Side-chain requirements for an antibody Fv against a Hyphomicrobiales carrier domain

A surface that mixes exposed hydrocarbon with charged groups requires a binder to cover the first without leaving the second short of water or polar partners. The site considered here, on a carrier domain-containing protein from Hyphomicrobiales, poses this problem: a helix presents valine, methionine and leucine side chains beside loops rich in aspartate and small polar residues. The binder is an antibody Fv. All structures and outcomes described here come from prediction, and none has been measured.

Target sequence: MSTIRQAVVDILVERGGDPSIDPGEALFTSGRLDSVAAVQIMLVLERDFGIDLAEADFDISRLDTLNDLEQLVSA

Starting Fv: VH: QVQLVQSGAEVKKPGASVKVSCKGSGYTFTKYFMHWVRQAPGQRLEWIGEIGPVGIYAKYNQKFKGRVTLTVDISASTAYMELSSLRSEDTAVYYCARVSFIGGQLTLDIWGQGTLVTVSS VL: DVVMTQSPLSLPVTPGEPASISCRSSQSLLTSYGKNLLNWYLQKPGQSPQLLIYGASNRASGVPDRFSGSGSGTDFTLKISRVEAEDVGVYYCMQDLQLPYTFGQGTKVEIK

Backbone model:
């Protein structure tokens, strides 16, 4: 079972980016990940971590770091 | 009410630049990506680019690379699209549109009213 | 670029009749997670576009149930079970699989 960190690393590598990520580093607001990558991460969250993406006022700016994503999947 | 209100119509000569504004209201501006899309007379909708929620990063349709700049002013809840080196084929209605991720899928859920830019000699 | 092709480009209808609009993509829009990254928009006369369908088959909030989307991969369909006068306008499919995002040519639905 892969972690959300590994999923983000895989997406960065697939897109030709630097896979090294600090846990508090901005992902979307920095431009490391674009709207295509945002969709890919959300699909991973739904399929692999059981997150109901229709349930909440989904706010990409609040899910801008690995820390944010790890906290979401741990709840 | 959630809405996007754009600046008024512009008439420009070839070679000039235009900057269209798009003011958001009724929602938290920094929670959403903004897209820009245009429609020339009788033509399909054409994606211009996207700007991130806080304006640090933008992506552009390569067709417009070098001529388009997207920016935001967070304190004014306003996005801007500047198109330079205008040509007659840039005559179009220009839209801003808010990006929402419904069910994890990208949608353009709220659109501005459009700004007609006419480029003529 | 992903090329999106709609047919027909013009669709005159009588109110109460069904309508069907085809959209085809030059490459599959089906993700490895089983989702089709295709949206439908309606642009009514004198208005900006509005979202109708996302993910090929899901109605956006407030969209009447006479609208339905279907299809997968490269072949998608928007159906209106009973066309009403307020449904006139130009319908666009849009792919959001990869940059640049691209739209179909549009299908103009009008009352005959």
């Amino acid at each position: 079972m892969s972690t959300i960190r590994q999923a983000v690393v895989d997406i960065l590598v697939e897109r030709g980016g630097d896979p090294s990520i600090d846990p508090g580093e901005a992902l979307f607001t920095s431009g490391r990940l674009d709207s295509v990558a945002a969709v890919q991460i959300m699909l991973v969250l739904e399929r692999d971590f059981g997150i109901d993406l229709a349930e909440a006022d989904f706010d990409i700016s609040r899910l801008d770091t690995l820390n944010d994503l790890e906290q979401l999947v741990s709840a | 009410q959630v809405q996007l209100v754009q600046s008024g119509a512009e008439v420009k000569k070839p070679g000039a630049s235009v900057k269209v504004s798009c003011k958001g209201s009724g929602y938290t501006f920094t929670k959403y990506f903004m897209h820009w899309v245009r429609q020339a007379p009788g033509q399909r909708l054409e994606w211009i680019g996207e700007i991130g929620p806080v304006g640090i990063y933008a992506k552009y349709n390569q067709k417009f690379k070098g001529r388009v700049t997207l920016t935001v002013d967070i304190s004014a809840s306003t996005a801007y699209m500047e198109l330079s080196s205008l040509r007659s084929e840039d005559t179009a209605v220009y839209y801003c549109a808010r990006v929402s991720f419904i069910g994890g899928q990208l949608t353009l859920d709220i659109w501005g009213q459009g700004t007609l830019v006419t480029v003529s000699s | 670029d992903v090329v999106m092709t709609q047919s027909p480009l013009s669709l005159p209808v009588t109110p109460g009749e069904p309508a069907s609009i085809s959209c085809r993509s030059s490459q599959s829009l089906l993700t490895s997670y089983g989702k089709n990254l295709l949206n439908w928009y309606l642009q009514k006369p004198g208005q900006s576009p509005q979202l109708l369908i996302y993910g090929a088959s899901n109605r956006a909030s407030g969209v009447p149930d006479r609208f339905s989307g279907s299809g997968s991969g490269t072949d998608f369909t928007l159906k209106i079970s009973r066309v009403e006068a307020e449904d006139v306008g130009v319908y666009y499919c849009m792919q959001d699989l990869q940059l640049p995002y691209t739209f179909g040519q549009g299908t103009k639905v009008e009352i005959k």

Residues are numbered sequentially along each chain, without an antibody numbering scheme. In the starting model, the heavy chain meets the beginning of the target helix, around Ser35, and the neighbouring loops, while the light chain follows the helix as far as Arg47. Each candidate is made from and compared with the reference, the best design up to that point, which is initially the starting Fv.

1. Heavy-chain Lys31Leu + Glu50Ser + Gly104Met scores far below the reference. In the reference, Lys31 in CDR-H1 lies against target Asp59, Glu50 in CDR-H2 hydrogen-bonds to the backbone and side chain of target Ser35, and Gly104 in CDR-H3 grazes the hydrophobic face of the helix. The candidate has no reliable pose, so lost polar contacts cannot be distinguished from possible crowding by methionine.

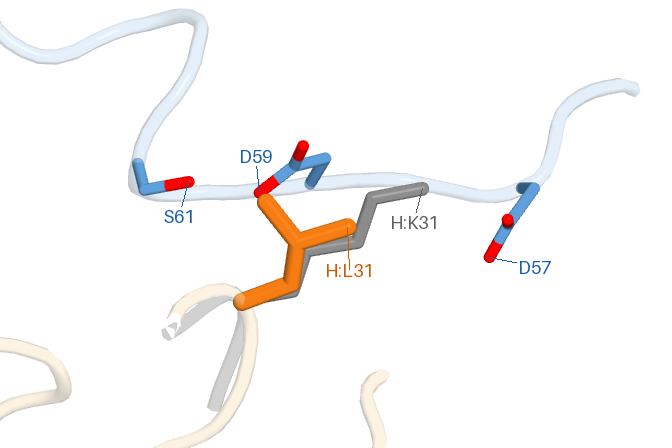
Heavy-chain Lys31Leu is laid onto the reference pose near target Asp57, Asp59 and Ser61, with the old side chain gray, the new one orange and target residues blue. Only one of the repeated predictions is pictured each time, with dashes for its possible hydrogen bonds; the text counts only contacts that most of the models share.

2. With heavy-chain Glu50Gln + Ile56His and light-chain Lys35Met, the modelled interface deteriorates sharply. The original residues respectively hydrogen-bond to target Ser35, rest on target Thr29, and pair with target Glu46 while lying across Leu43. Methionine cannot keep that salt bridge, and glutamine lacks the charge of glutamate. Either loss could matter, but the prediction is too uncertain to show new contacts.

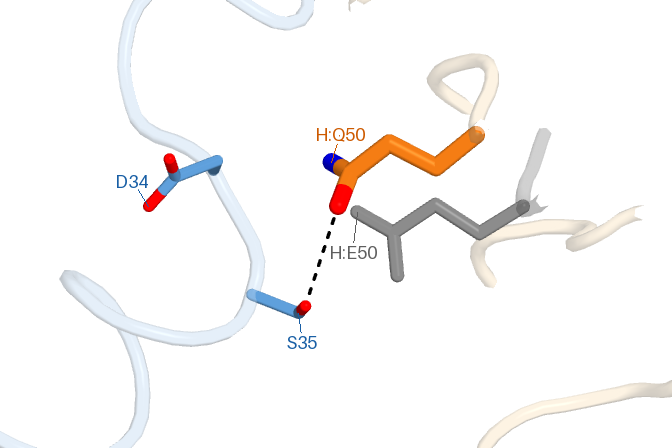
Heavy-chain Glu50Gln is shown beside target Asp34 and Ser35.

3. Heavy-chain Glu50Asp + light-chain Leu99Tyr falls far below the reference. Aspartate keeps the charge but may reach target Ser35 less well, while tyrosine puts a large ring where the CDR-L3 leucine meets target Val36. Both explanations are inferences, since the Fv cannot be placed with confidence.

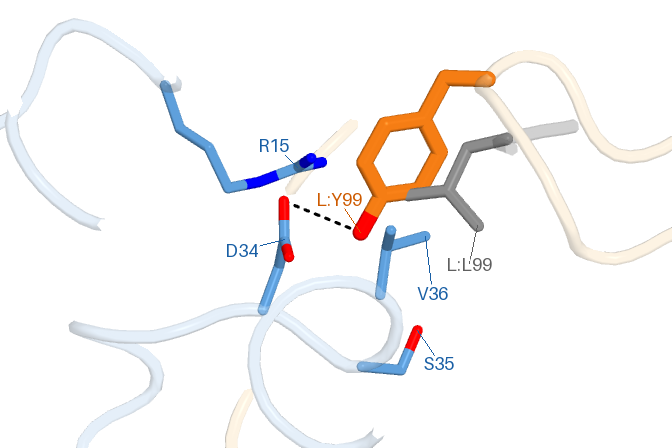
Light-chain Leu99Tyr is shown with target Arg15, Asp34, Ser35 and Val36.

4. Light-chain Gln98Leu, on its own, scores far below the reference. This CDR-L3 glutamine only brushes target Val36, and the leucine variant yields no dependable complex. The contacts do not explain so large an effect.

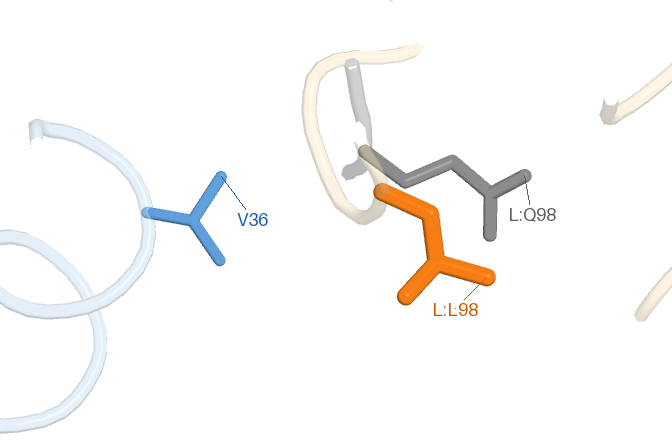
Light-chain Gln98Leu appears next to target Val36.

5. The single replacement heavy-chain Lys31Asn makes the modelled interface deteriorate greatly. Lysine lies against target Asp59, whereas asparagine leaves the position of the Fv unresolved. Because the change is isolated, it suggests that a long, positively charged side chain suits this acidic loop better than a short, neutral amide.

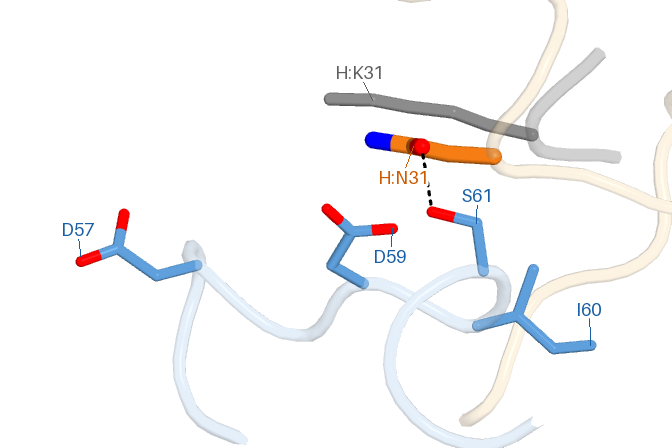
Heavy-chain Lys31Asn is shown with target Asp57, Asp59, Ile60 and Ser61.

6. Heavy-chain Tyr57Ala scores far above the reference and takes its place. The CDR-H2 tyrosine covers target Ser30 and Gly31, and alanine keeps only the contact with Gly31. The gains appear in CDR-H1, where heavy-chain Lys31, Tyr32 and Phe33 now reach target Ser61, Asp59 and Phe28, respectively. Removing the ring may let the heavy chain settle differently in this particular sequence context.

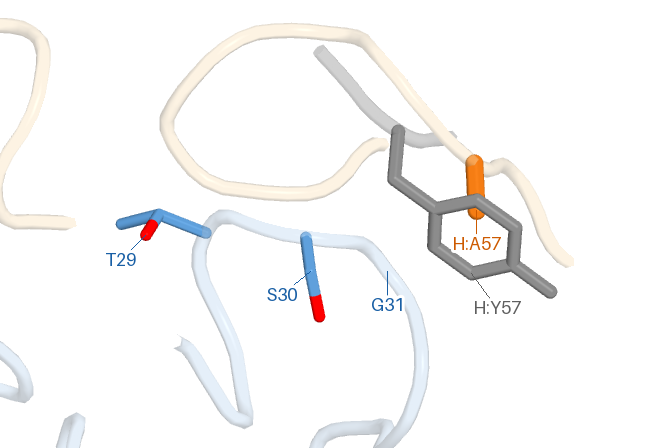
Heavy-chain Tyr57Ala is shown beside target Thr29, Ser30 and Gly31.

7. Heavy-chain Gly103Ala + light-chain Leu37Phe scores below the new reference. In CDR-L1, phenylalanine turns a marginal touch on target Val39 into packing against Val39 and Leu43, although light-chain Thr31 loses its own contact with Leu43. In CDR-H3, alanine gives up the backbone hydrogen bond between glycine and target Leu53. The added hydrophobic contact apparently fails to offset these losses.

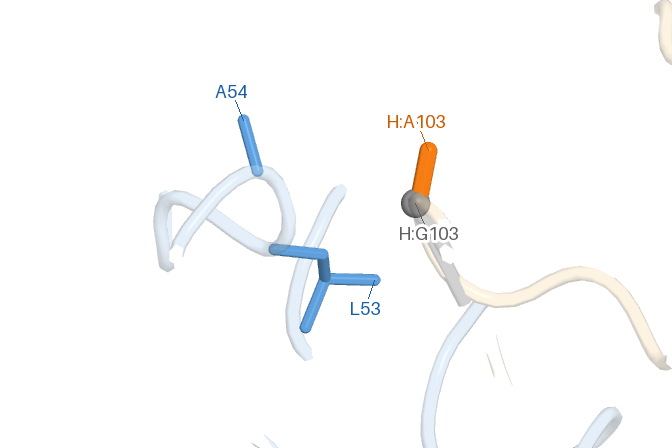
Heavy-chain Gly103Ala appears with target Leu53 and Ala54.

8. The modelled interface deteriorates severely with heavy-chain Pro53Val + Phe101Tyr. In the reference, Pro53 touches target Thr29 and Ile60, and Phe101 of CDR-H3 sits among target Ala38, Val39, Met42 and Ile60. No trustworthy pose emerges for the candidate. A hydroxyl may be costly to bury in that nonpolar patch, and losing proline may loosen CDR-H2.

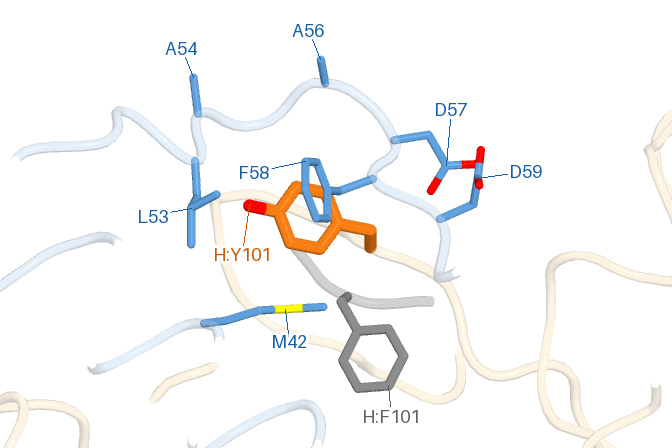
Heavy-chain Phe101Tyr is laid onto the reference pose among target residues including Met42, Leu53, Asp57 and Phe58.

9. Heavy-chain Arg98Asn + light-chain Leu99Phe scores far below the reference. The phenylalanine retains target Val36 and adds Asp34, while neither residue at heavy-chain position 98 contacts the target consistently. CDR-H3 nevertheless rearranges: Phe101 exchanges target Ala38 and Val39 for Phe58, Leu106 gains target Met42, and Gly103 loses its bond to target Leu53. The arginine may support the loop's shape, though its effect is not isolated.

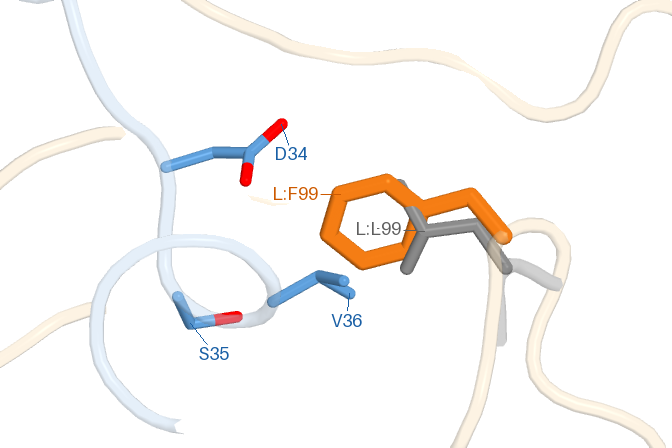
Light-chain Leu99Phe is shown with target Asp34, Ser35 and Val36.

10. Heavy-chain Tyr32Trp + Ile56Val + Gly103Leu brings a large deterioration of the modelled interface. The pose shifts, with position 32 moving from target Asp59 to Glu55, position 56 moving from target Ser30 to Thr29, and position 103 releasing target Leu53. Among other losses, heavy-chain Lys59 trades its salt bridge with target Asp34 for a hydrogen bond to the Gly31 backbone. The added bulk plausibly displaces the Fv.

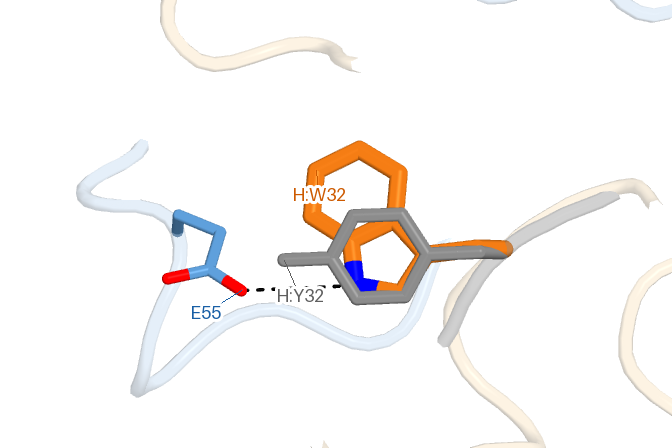
Heavy-chain Tyr32Trp is shown near target Glu55, with the old binder laid onto the new pose.

11. Heavy-chain Phe33Tyr + Phe101Tyr with light-chain Leu97His scores far below the reference. Phe33 originally contacts target Phe28, Asp34, Ser35 and Ile60, Phe101 covers the adjoining nonpolar patch, and Leu97 skims target Val36. The candidate cannot be positioned reliably. A penalty for burying polar groups would fit both this result and candidate 8, although neither isolates Phe101Tyr.

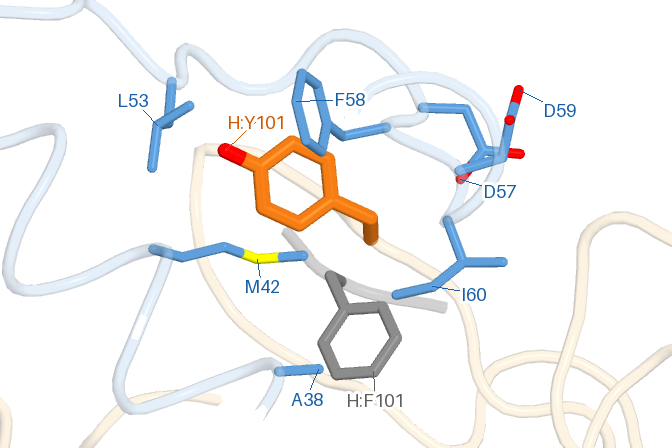
Heavy-chain Phe101Tyr is laid onto the reference pose among target residues including Ala38, Met42, Phe58 and Ile60.

12. Heavy-chain Ile56Val + Ala57Tyr + Gly104Ala scores about level with the reference and is not retained. Positions 56 and 57 keep their contacts with target Ser30 and Gly31, while Ala104 rests on target Met42 and Leu43, which glycine only grazes. Heavy-chain Tyr32 moves from target Asp59 to hydrogen-bond with Asp57, and heavy-chain Phe101 gains a backbone bond to target Phe58. Lost contacts with target Ile60 and Ser61 may balance these gains.

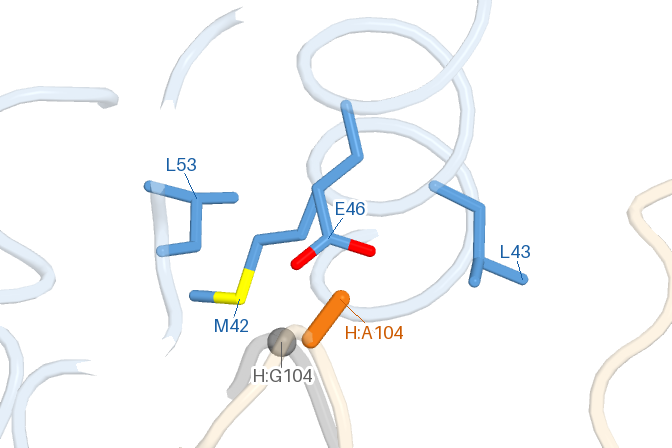
Heavy-chain Gly104Ala appears with target Met42, Leu43, Glu46 and Leu53.

13. With heavy-chain Gly104Ala + Gln105Arg and light-chain Tyr101Leu, the modelled interface improves, and all three replacements enter the reference. Ala104 again meets target Met42 and Leu43, and heavy-chain Tyr32 again switches to target Asp57. Arg105 brushes target Val39, where glutamine has no consistent contact. The leucine gives up tyrosine's hydrogen bond to target Ser35 and most of its contact with Val36. A methyl filling nonpolar space is a plausible contribution, but the credit belongs to the combination.

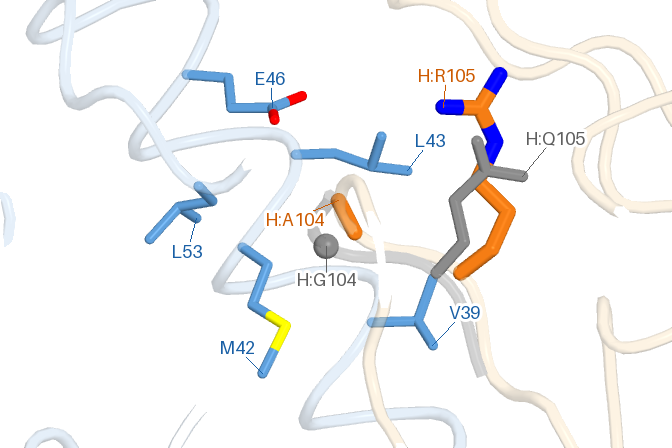
Heavy-chain Gly104Ala + Gln105Arg is shown with target Val39, Met42, Leu43, Glu46 and Leu53.

14. Heavy-chain Lys31Tyr + Gly103Ile scores far below this reference. Tyrosine lies against target Asp59 and Ser61 but cannot form the salt bridge that lysine now makes with Asp59. Isoleucine, like the glycine it replaces, has only glancing contact with target Glu46 and Leu53. The loss of charge echoes candidate 5, although a branched residue may also restrict the CDR-H3 backbone.

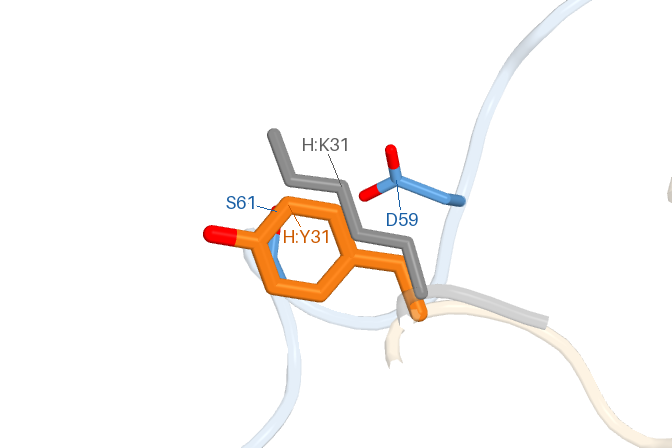
Heavy-chain Lys31Tyr is shown beside target Asp59 and Ser61.

15. Heavy-chain Ala57Tyr leaves the modelled interface about as good as before, and the reference keeps alanine. The ring firms up a faint contact with target Gly31, and heavy-chain Pro53 gains target Thr29. Against this, heavy-chain Glu50 and Lys59 approach like charges on target Asp34 and Arg15, respectively. Together with candidate 12, this indicates that the advantage of alanine in candidate 6 depends on the surrounding sequence.

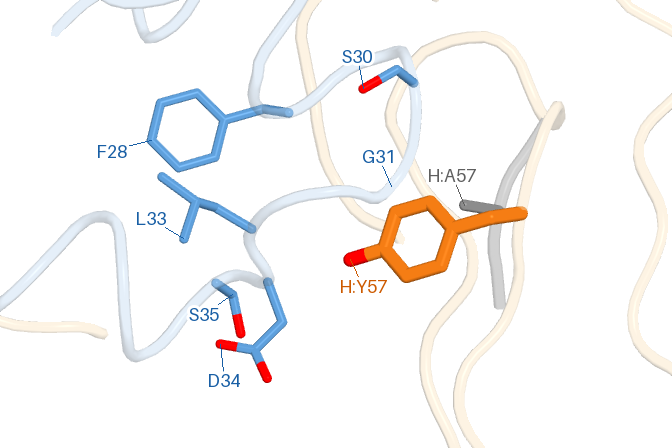
Heavy-chain Ala57Tyr appears among target residues including Phe28, Ser30, Gly31 and Asp34.

16. Heavy-chain Phe33Ala scores far below the reference. The phenyl ring lies against target Phe28, Asp34 and Ser35, whereas alanine makes no lasting contact. With no other replacement involved, the likely cause is the loss of aromatic packing where the target loop enters the helix.

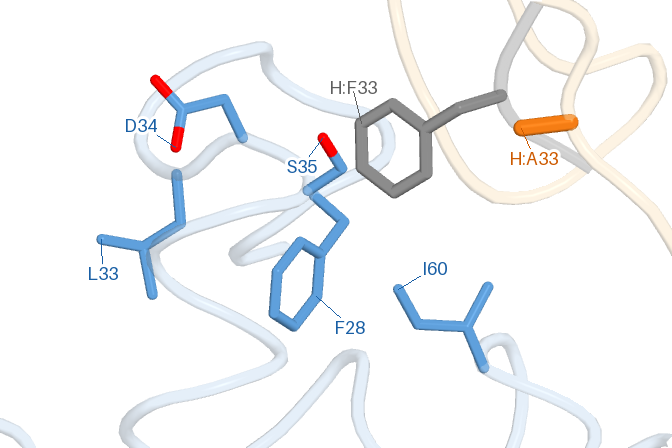
Heavy-chain Phe33Ala is shown with target Phe28, Leu33, Asp34, Ser35 and Ile60.

17. For heavy-chain Glu50Asp + Val54Trp with light-chain Tyr33Phe, the modelled interface deteriorates greatly. Aspartate keeps the hydrogen bond to the side chain of target Ser35 but loses the one to its backbone. Tryptophan preserves contact with target Thr29, and phenylalanine with target Leu43, Val44 and Arg47, while heavy-chain Tyr32 loses its packing against target Asp57. Insufficient reach at position 50 would agree with candidate 3, but remains an inference.

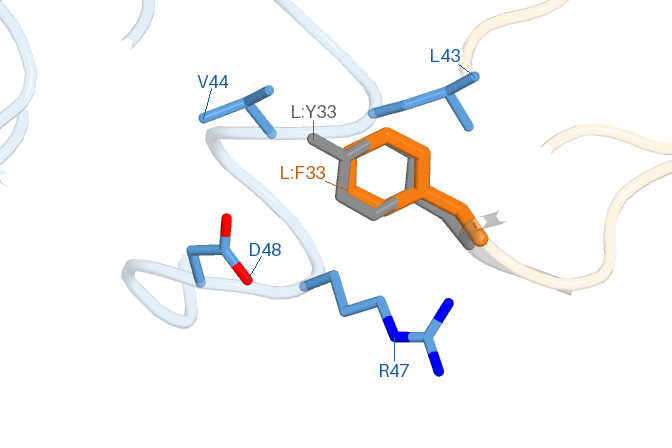
Light-chain Tyr33Phe is shown with target Leu43, Val44, Arg47 and Asp48.

18. Heavy-chain Val54Gly + light-chain Asp96Thr scores above the reference and replaces it. Glycine abandons valine's contact with target Thr29, and threonine, like aspartate, only skims target Val36. Elsewhere, heavy-chain Pro53 gains target Phe28, and heavy-chain Phe101 forms a backbone hydrogen bond with target Asp57. A more flexible CDR-H2 or less negative charge near an acidic target could be responsible, and the two cannot be separated.

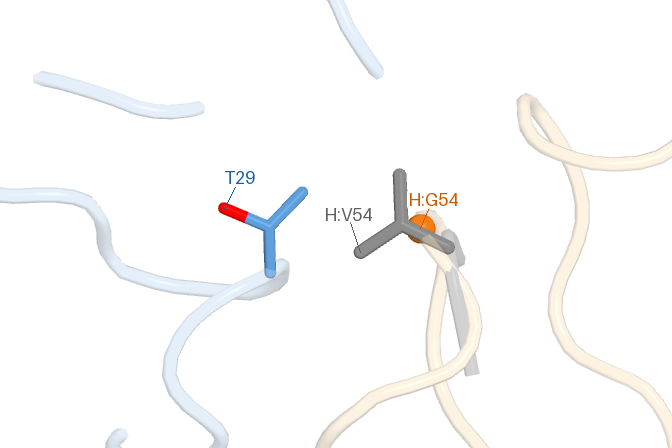
Heavy-chain Val54Gly appears beside target Thr29.

Candidate 18 is the best design overall and scores far above the starting Fv, with a confidently predicted interface. It carries heavy-chain Val54Gly + Tyr57Ala + Gly104Ala + Gln105Arg and light-chain Asp96Thr + Tyr101Leu.

Final Fv: VH: QVQLVQSGAEVKKPGASVKVSCKGSGYTFTKYFMHWVRQAPGQRLEWIGEIGPGGIAAKYNQKFKGRVTLTVDISASTAYMELSSLRSEDTAVYYCARVSFIGARLTLDIWGQGTLVTVSS VL: DVVMTQSPLSLPVTPGEPASISCRSSQSLLTSYGKNLLNWYLQKPGQSPQLLIYGASNRASGVPDRFSGSGSGTDFTLKISRVEAEDVGVYYCMQTLQLPLTFGQGTKVEIK

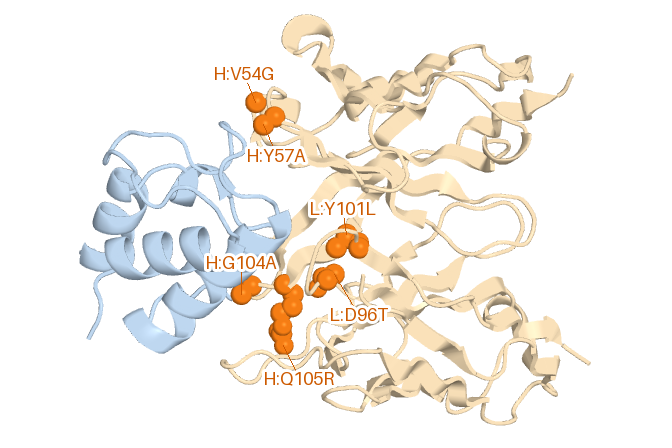
The whole final complex is shown with the target pale blue, the binder pale orange and the side chains that differ from the start as orange spheres.

For this target, the predictions favor a nonpolar centre bordered by well-placed charges. Heavy-chain Phe33 supplies a ring against target Phe28 and Ser35, heavy-chain Phe101 covers target Ala38, Val39, Met42 and Ile60, and a small alanine at heavy-chain position 104 adds contact with Met42. Light-chain Tyr33, Leu37 and Leu99 extend this cover along the helix. At the border, heavy-chain Lys31 and Lys59 and light-chain Lys35 pair with target Asp59, Asp34 and Glu46, respectively, while heavy-chain Glu50 and Tyr32 hydrogen-bond to target Ser35 and Asp57. Among these positions, single replacements directly support only heavy-chain Lys31 and Phe33, and the rest draw on modelled contacts and combined changes.

The predictions disfavor removing that lysine or that ring, and also light-chain Gln98Leu, despite its slight contact. With less certainty, they argue against shortening or neutralizing heavy-chain Glu50, adding hydroxyls to the central phenylalanines, and enlarging heavy-chain Gly103. Small residues suit heavy-chain positions 54 and 57 in the best design, although tyrosine at 57 can do about as well in some contexts. Extra local contact is a poor guide on its own, since each predicted improvement gives up a contact at a replaced position while gaining others elsewhere in the interface.